# Tuning an antibody against a Prevotella DUF5024 protein

The target is a DUF5024 domain-containing protein from Prevotella: MKKYIITFIVCLLTTLSAKAQNSIDNLVERYSSSGGSSFTTAVKRNPQTQKVVKVVKTLETDNGEGNTFYRAFKREARTGSWTDKVANNEHTTLLVVEKPQQTRIYMLKRNNANYGQVKVTIIIQPK

The starting binder is an antibody Fv: VH: QVQLVQSGAEVKKPGASVKVSCKASGYTFTSGAINWMRQAPGQGLEWMGWITLPTGFPTYADKFQGRVTFTLDTSISTAYMELSRLRSDDTAVYYCARFVTMGTTFDYWGQGTLVTVSS VL: DVVMTQSPLSLPVTLGQPASISCRSSQSVLGGSGNNYLHWYLQKPGQSPQLLIYLASNRASGVPDRFSGSGSGTDFTLKISRVEAEDVGVYYCMQNLGPPTTFGQGTKLEIK

Predicted structure:
């Protein structure tokens, strides 16, 4: 009984986290282990049901290759709700994609003075 | 202490596949990546790609795209590399190496796995 | 892809004398933070590669101070101030600023 519960939880986590969705997701994964990159995945679960409530992926990278990440965001812009804002010398791009079973929130933060350093946050919330 | 232990040497015929394992110990197998390299006899090091932890998302060098597959079994802290449609020029020592987050390079390497492809 | 070119490919050295190895990249390996993502490895006979220098100039733990790295952007140098018998092997430069990761051809250091 307990073996099956533990195995089921691991399978759910790997299935949800292993799926590539769009060009932003793919680009984040491709940079996740390059030099100057920091990549983390945080999973929040309902303590009673053990179901995943939220997945947060964060990439910070020293290698933004000019506007490579911004171009990936623009390529995906027609798939969701787009916000693009400059404040306090920081360029923030937000894309919210609604899917039948989940909401995917993509955030790009760039320092206007140095586009080679970027932060990408991906929040995945099952519905 | 961090250690990467690879599976033993293999002899294969052309057209076959090989699967090399890389078992990690001495650290938490939950972040960073496992990189794969190879070295033909008397030749230099060649990067084949990596697989990120814990998601298991692979990145392949263009040369190997379509013939190589990287997988993980995180429950036993093991990464796998499978190379298909083997040719004689795939004869090499295959290495796994650890990349940890935050700007370092490959710090720990497996001992290497000799794969010999001959008729 | 970033091509890494080492020179020389063969380096016979008299014991106790200095040695120098050049590595050139076809593109800059300098990141936005100012770090150079250029690393040096030594592969001793029959062994796996071991890290010597990371981020162009930092010695890895346990590496003797007779090893030093320098350079920026596209031109890098590894120096050994006094070659010892244990320094025999093949030296590789490697960049990992972004994918794909690429290695130089290797420089075989021998005692003559």
């Amino acid at each position: 009984m307990k073996k099956y519960i533990i195995t089921f939880i691991v399978c759910l986590l790997t299935t949800l986290s292993a799926k590539a969705q769009n060009s932003i997701d793919n680009l984040v994964e491709r940079y996740s282990s390059s030099g100057g990159s920091s990549f983390t995945t945080a999973v929040k679960r309902n303590p009673q049901t053990q179901k995943v409530v939220k997945v947060v992926k964060t990439l910070e990278t020293d290698n933004g290759e000019g506007n490579t990440f911004y171009r990936a965001f623009k390529r995906e812009a027609r798939t969701g709700s787009w916000t693009d804002k400059v404040a306090n010398n920081e360029h923030t791009t937000l894309l919210v994609v609604e899917k039948p079973q989940q909401t995917r929130i993509y955030m790009l933060k760039r320092n206007n003075a140095n586009y080679g350093q970027v932060k990408v946050t991906i929040i995945i919330q099952p519905k | 202490q961090v250690q990467l232990v690879q599976s033993g040497a293999e002899v294969k015929k052309p057209g076959a596949s090989v699967k090399v394992s890389c078992k990690a110990s001495g650290y938490t197998f939950t972040s960073g990546a496992i990189n794969w390299m190879r070295q033909a006899p008397g030749q230099g090091l060649e990067w084949m790609g990596w697989i990120t932890l814990p998601t298991g998302f692979p990145t392949y060098a263009d040369k190997f795209q379509g013939r190589v597959t990287f997988t993980l079994d995180t429950s036993i802290s093991t990464a796998y590399m499978e190379l298909s449609r083997l040719r004689s020029d795939d004869t090499a020592v295959y290495y796994c190496a650890r990349f940890v987050t935050m700007g370092t390079t490959f710090d720990y390497w497996g001992q290497g796995t000799l794969v010999t492809v001959s008729s | 892809d970033v091509v890494m070119t080492q020179s020389p490919l063969s380096l016979p050295v008299t014991l106790g004398q200095p040695a120098s190895i050049s590595c050139r990249s076809s593109q800059s390996v300098l990141g936005g933070s100012g770090n150079n993502y250029l690393h040096w490895y030594l592969q001793k006979p029959g062994q796996s590669p071991q890290l010597l220098i990371y981020l162009a100039s930092n010695r890895a733990s346990g590496v003797p101070d007779r090893f030093s790295g320098s350079g920026s952007g596209t031109d890098f140098t590894l120096k050994i101030s006094r070659v010892e018998a244990e320094d025999v092997g093949v030296y590789y430069c490697m960049q990992n600023l972004g994918p794909p990761t690429t290695f130089g051809q290797g420089t075989k250091l021998e005692i003559k």

HC and LC mark the antibody's heavy and light chains, each numbered sequentially. The site runs from a target helix carrying N26, E29 and R30, through a loop of small residues (S33, S34, G35, G36), into a strand, with D62 and N63 on another loop. At the start, the HC covers the helix and serines, while the LC meets the glycines, D62 and N63.

Every structure and every effect on binding here is a computer prediction, not a measurement. Each step edits the best design so far, called the current lead.

## Step 1: LC 99

Q: LC P99, in CDR-L3, grazes target R30 and S34. Is swapping P to E at position 99 beneficial, detrimental or neutral?

A: Strongly detrimental, by prediction, so proline stays. No reliable bound structure emerges. The rigid ring may hold the loop in a useful shape.

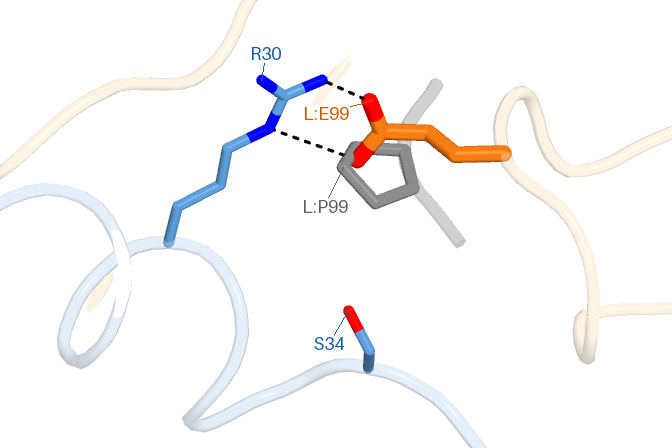
P to E at LC 99 beside target R30 and S34, with the old side chain gray, the new one orange and target residues blue. The close-ups each come from a single predicted structure, whose polar contacts are dashed; the discussion ignores those that don't recur across predictions.

## Step 2: HC 103

Q: HC G103, in CDR-H3, brushes target G36 and S37. Is G to S at position 103 predicted to weaken binding?

A: Yes, predicted binding is weaker, and the swap is dropped. The variant's placement is too uncertain to reveal why.

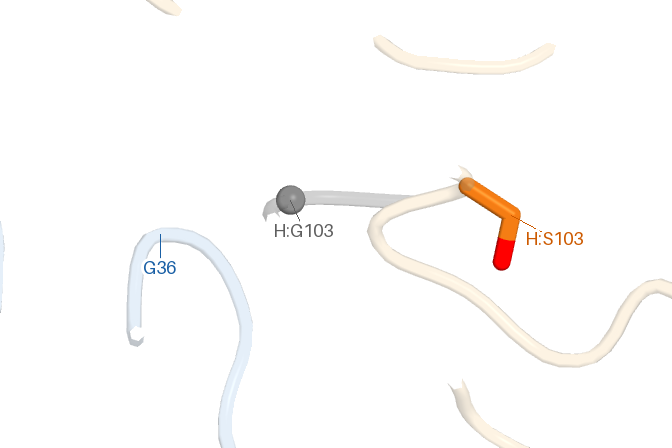
G to S at HC 103, overlaid on the earlier pose near target G36.

## Step 3: HC 59

Q: HC T59, in CDR-H2, lightly contacts target E29 and R30. Does T to D at position 59 sacrifice predicted binding strength?

A: Yes, predicted strength falls sharply, so threonine stays. There is no dependable pose, but repulsion between the new acid and target E29 is plausible.

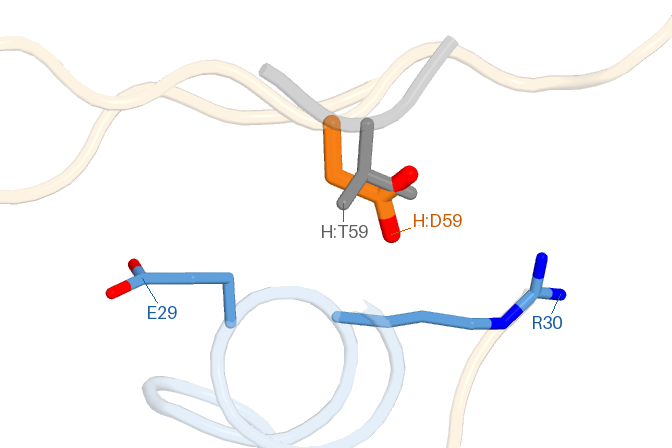
T to D at HC 59, with target E29 and R30.

## Step 4: HC 99

Q: HC F99, in CDR-H3, rests against target S33 and S34. Is F to N at position 99 helpful, harmful or neutral?

A: Neutral in the model, and the current lead stands. Asparagine hydrogen-bonds to the backbone of target S33, perhaps offsetting the lost ring's packing.

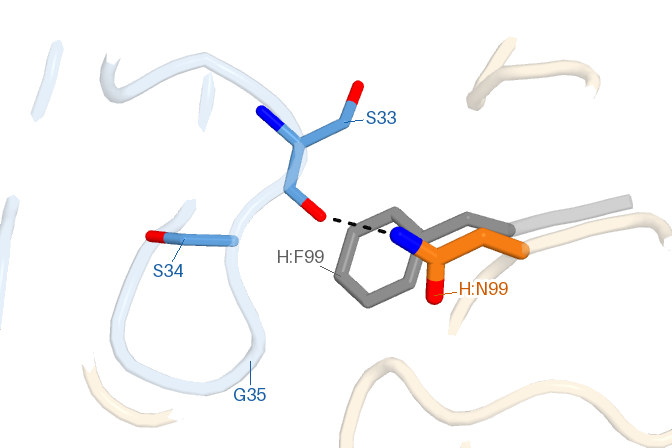
F to N at HC 99, with target S33, S34 and G35.

## Step 5: HC 57 and LC 31

Q: HC F57, in CDR-H2, lies against target A20, N26 and E29, while LC G31, in CDR-L1, skims target D62. Is a variant with F to R at HC position 57 plus G to K at LC position 31 expected to bind less well?

A: Yes, it is predicted to bind less well, and neither swap is kept. No trustworthy pose forms. Despite the nearby target acids, these two positive charges bring no benefit together, and either could be responsible.

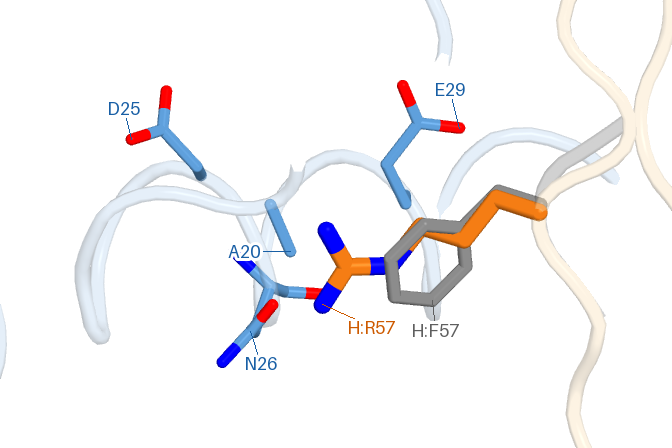
F to R at HC 57, overlaid on the earlier pose with target A20, D25, N26 and E29.

## Step 6: HC 101 and 103

Q: In CDR-H3, HC T101 leans on target S38, and HC G103 brushes target G36 and S37. Does T to H at position 101 plus G to H at position 103 cost modelled binding strength?

A: No, predicted strength is about the same, and the current lead stays. HC H101 hydrogen-bonds to the backbone of target S32 and S37, while HC H103 finds no lasting contact. Position 103 can apparently take a large residue in this pairing, so size alone is unlikely to explain step 2.

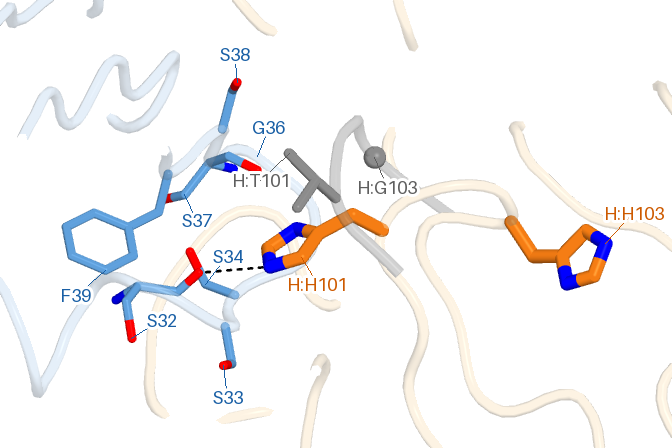
T to H at HC 101 and G to H at HC 103, with target residues including S32, S37 and S38.

## Step 7: LC 96

Q: LC N96, in CDR-L3, shares a backbone-to-backbone hydrogen bond with target G35. Is N to T at position 96 beneficial, detrimental or neutral?

A: Detrimental by a wide predicted margin, with no convincing pose, so asparagine stays. Threonine branches close to the backbone and may distort the geometry this bond needs.

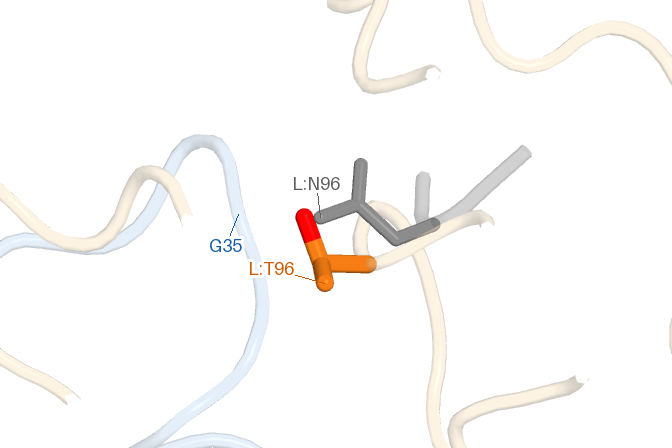
N to T at LC 96, with target G35.

## Step 8: HC 52

Q: HC T52, in CDR-H2, only just reaches target E29, S32 and S33. Is T to N at position 52 predicted to weaken binding?

A: No, better binding is expected, and this becomes the current lead. HC N52 hydrogen-bonds to target E29 and S32 and nestles against F39. HC T55 also gains contact with target F39, while HC W50 loses target S34. The longer amide probably reaches partners that threonine cannot.

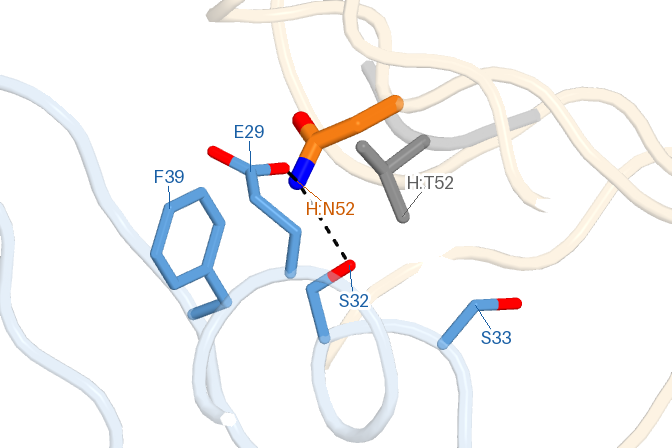
T to N at HC 52, with target E29, S32, S33 and F39.

## Step 9: HC 101

Q: HC T101 still leans on target S38. Does T to D at position 101 sacrifice predicted binding strength?

A: No, computed strength is roughly preserved, though the swap is not adopted. Aspartate only grazes target S37 and S38, and HC N52 loses its bond to target E29. Neither weakened contact seems decisive.

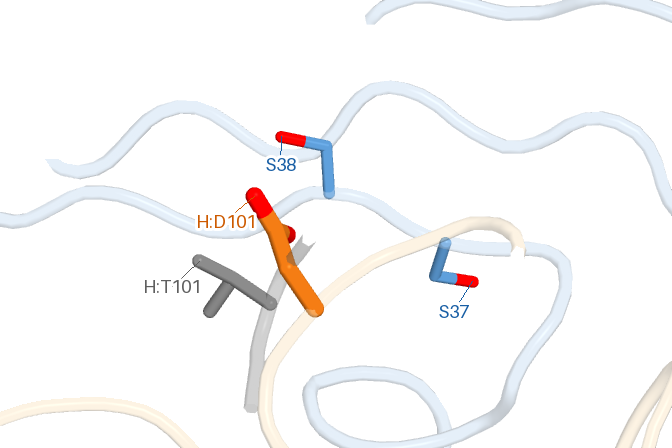
T to D at HC 101 near target S37 and S38, with the old binder overlaid on the new pose.

## Step 10: HC 50

Q: HC W50, in CDR-H2, presses against target R30 and S33. Is W to Q at position 50 helpful, harmful or neutral?

A: Neutral by prediction, so tryptophan remains. Glutamine sits against target S33 and hydrogen-bonds to it, while the bond from HC N52 to target E29 disappears. A polar contact may substitute for aromatic bulk here.

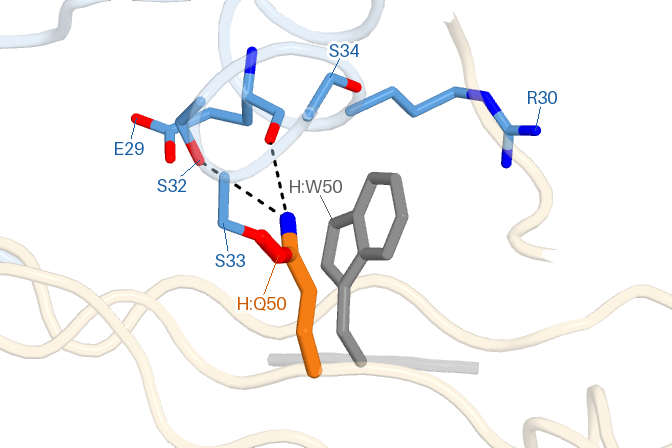
W to Q at HC 50, with target residues including R30 and S33.

## Step 11: HC 50 and 57

Q: HC W50 contacts target R30 and S33, and HC F57 now rests on target A20 and E29. Is a variant with W to Q at position 50 plus F to Y at position 57 expected to bind less well?

A: No, comparable binding is predicted, and the current lead is unchanged. HC Y57 covers target A20, N26 and E29 and hydrogen-bonds to N26. HC Q50 makes only glancing contacts, and HC N52 loses its bond to target E29 and its packing against F39. Gains and losses may cancel.

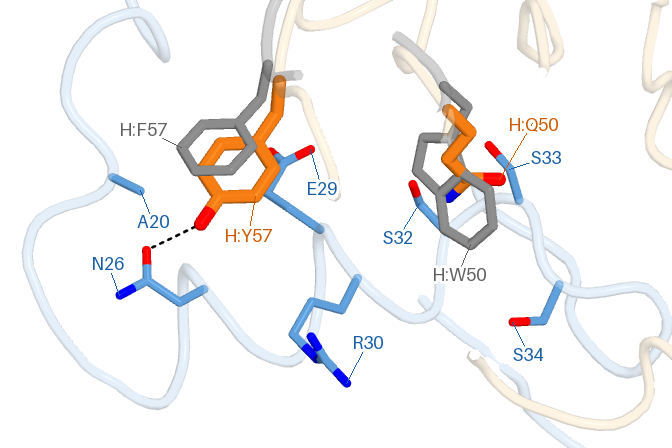
W to Q at HC 50 and F to Y at HC 57, with target residues including A20, N26, E29 and S33.

## Step 12: HC 57 and LC 96

Q: HC F57 rests on target A20 and E29, and LC N96 bonds to target G35 through its backbone. Does F to P at HC position 57 plus N to Q at LC position 96 cost modelled binding strength?

A: Yes, a large loss is predicted, with no reliable pose, and both swaps are discarded. Proline removes the aromatic ring and glutamine may fit poorly near target G35, but their effects cannot be separated.

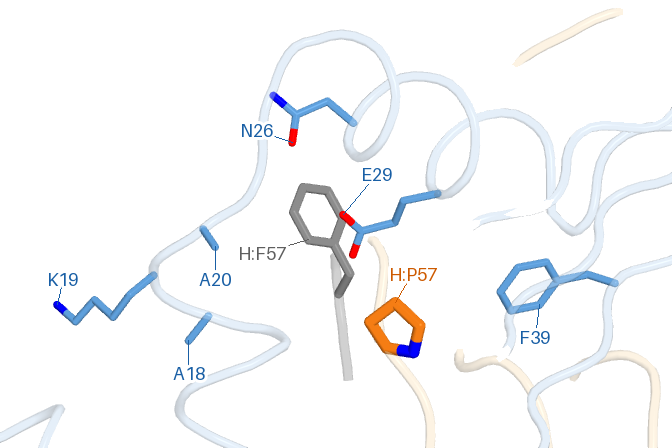
F to P at HC 57, with target residues including A20, N26 and E29.

## Step 13: HC 107

Q: HC D107, in CDR-H3, has no consistent contact with the target. Is D to S at position 107 beneficial, detrimental or neutral?

A: Beneficial in the model, so the swap joins the current lead. Serine makes no stable contact either, but others shift. HC M102 gains a backbone-to-backbone hydrogen bond with target G35, HC T101 settles against that glycine, and HC W50 regains target S34. HC F99 loses its packing against target S33 and S34. The effect is probably indirect, through the shape of CDR-H3.

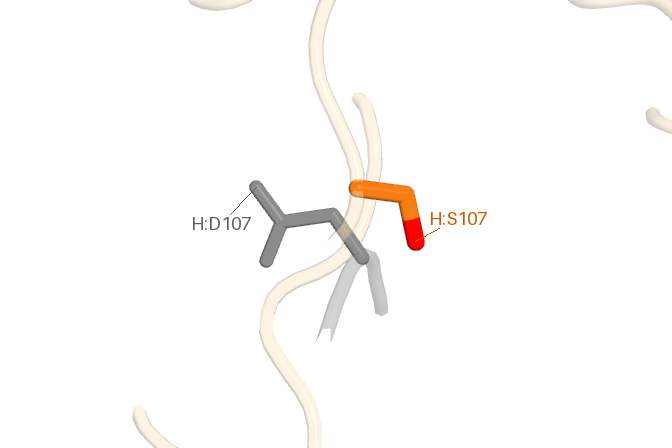
D to S at HC 107, with no target residue close enough to draw.

## Step 14: HC 106 and LC 33

Q: HC F106, in CDR-H3, has no lasting target contact, while LC S33, in CDR-L1, hydrogen-bonds to target D62 through both backbone and side chain. Is F to D at HC position 106 plus S to R at LC position 33 predicted to weaken binding?

A: No, better binding is expected, and both swaps are kept. LC R33 forms a salt bridge with target E60 and lies along D62, keeping the backbone bond. HC D106 still lacks a steady target partner. HC T101 gains target S34, and LC G32 loses one bond to target D62. The salt bridge is an appealing explanation, but neither swap is tested alone.

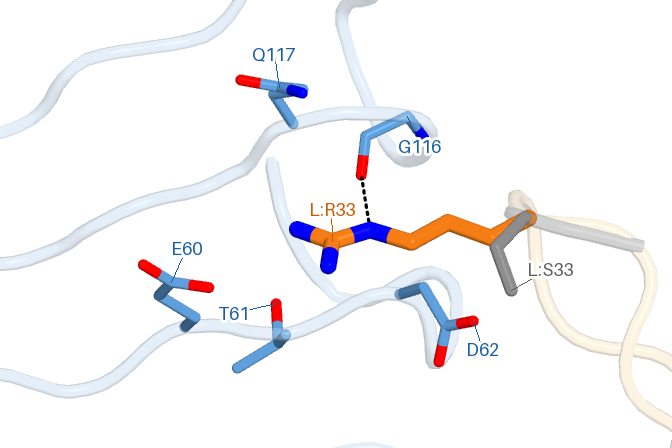
S to R at LC 33, with target residues including E60 and D62.

## The final design

The best design overall is: VH: QVQLVQSGAEVKKPGASVKVSCKASGYTFTSGAINWMRQAPGQGLEWMGWINLPTGFPTYADKFQGRVTFTLDTSISTAYMELSRLRSDDTAVYYCARFVTMGTTDSYWGQGTLVTVSS VL: DVVMTQSPLSLPVTLGQPASISCRSSQSVLGGRGNNYLHWYLQKPGQSPQLLIYLASNRASGVPDRFSGSGSGTDFTLKISRVEAEDVGVYYCMQNLGPPTTFGQGTKLEIK

It carries T to N at HC 52, F to D at HC 106, D to S at HC 107 and S to R at LC 33. Its predicted binding is far better than the starting antibody's, with moderate confidence in the modelled interface.

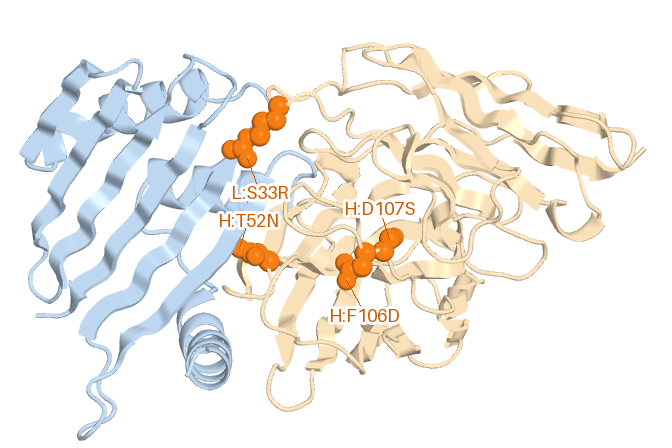
The final complex, with the target pale blue, the binder pale orange and changed side chains as orange spheres.

## What this target wants

The predictions favor backbone pairing with the target's glycines: HC M102 and LC N96 bond to G35, and LC L97 to G36. They also favor keeping LC N96 and P99, possibly to preserve the shape of CDR-L3.

Around target E29, S32 and F39, they favor an amide at HC 52, with an aromatic ring at HC 57 over target A20 and E29. Target D62 takes hydrogen bonds from LC Y37 and the CDR-L1 backbone. A long, positive side chain at LC 33 appears to suit target E60, though it is only seen alongside HC D106. Away from direct contact, serine is preferred to aspartate at HC 107.

HC 50, 99 and 101 tolerate the polar replacements tried, without clear gain. The predictions argue against aspartate at HC 59, glutamate at LC 99, threonine at LC 96, serine at HC 103, and both pairings that remove the aromatic ring at HC 57.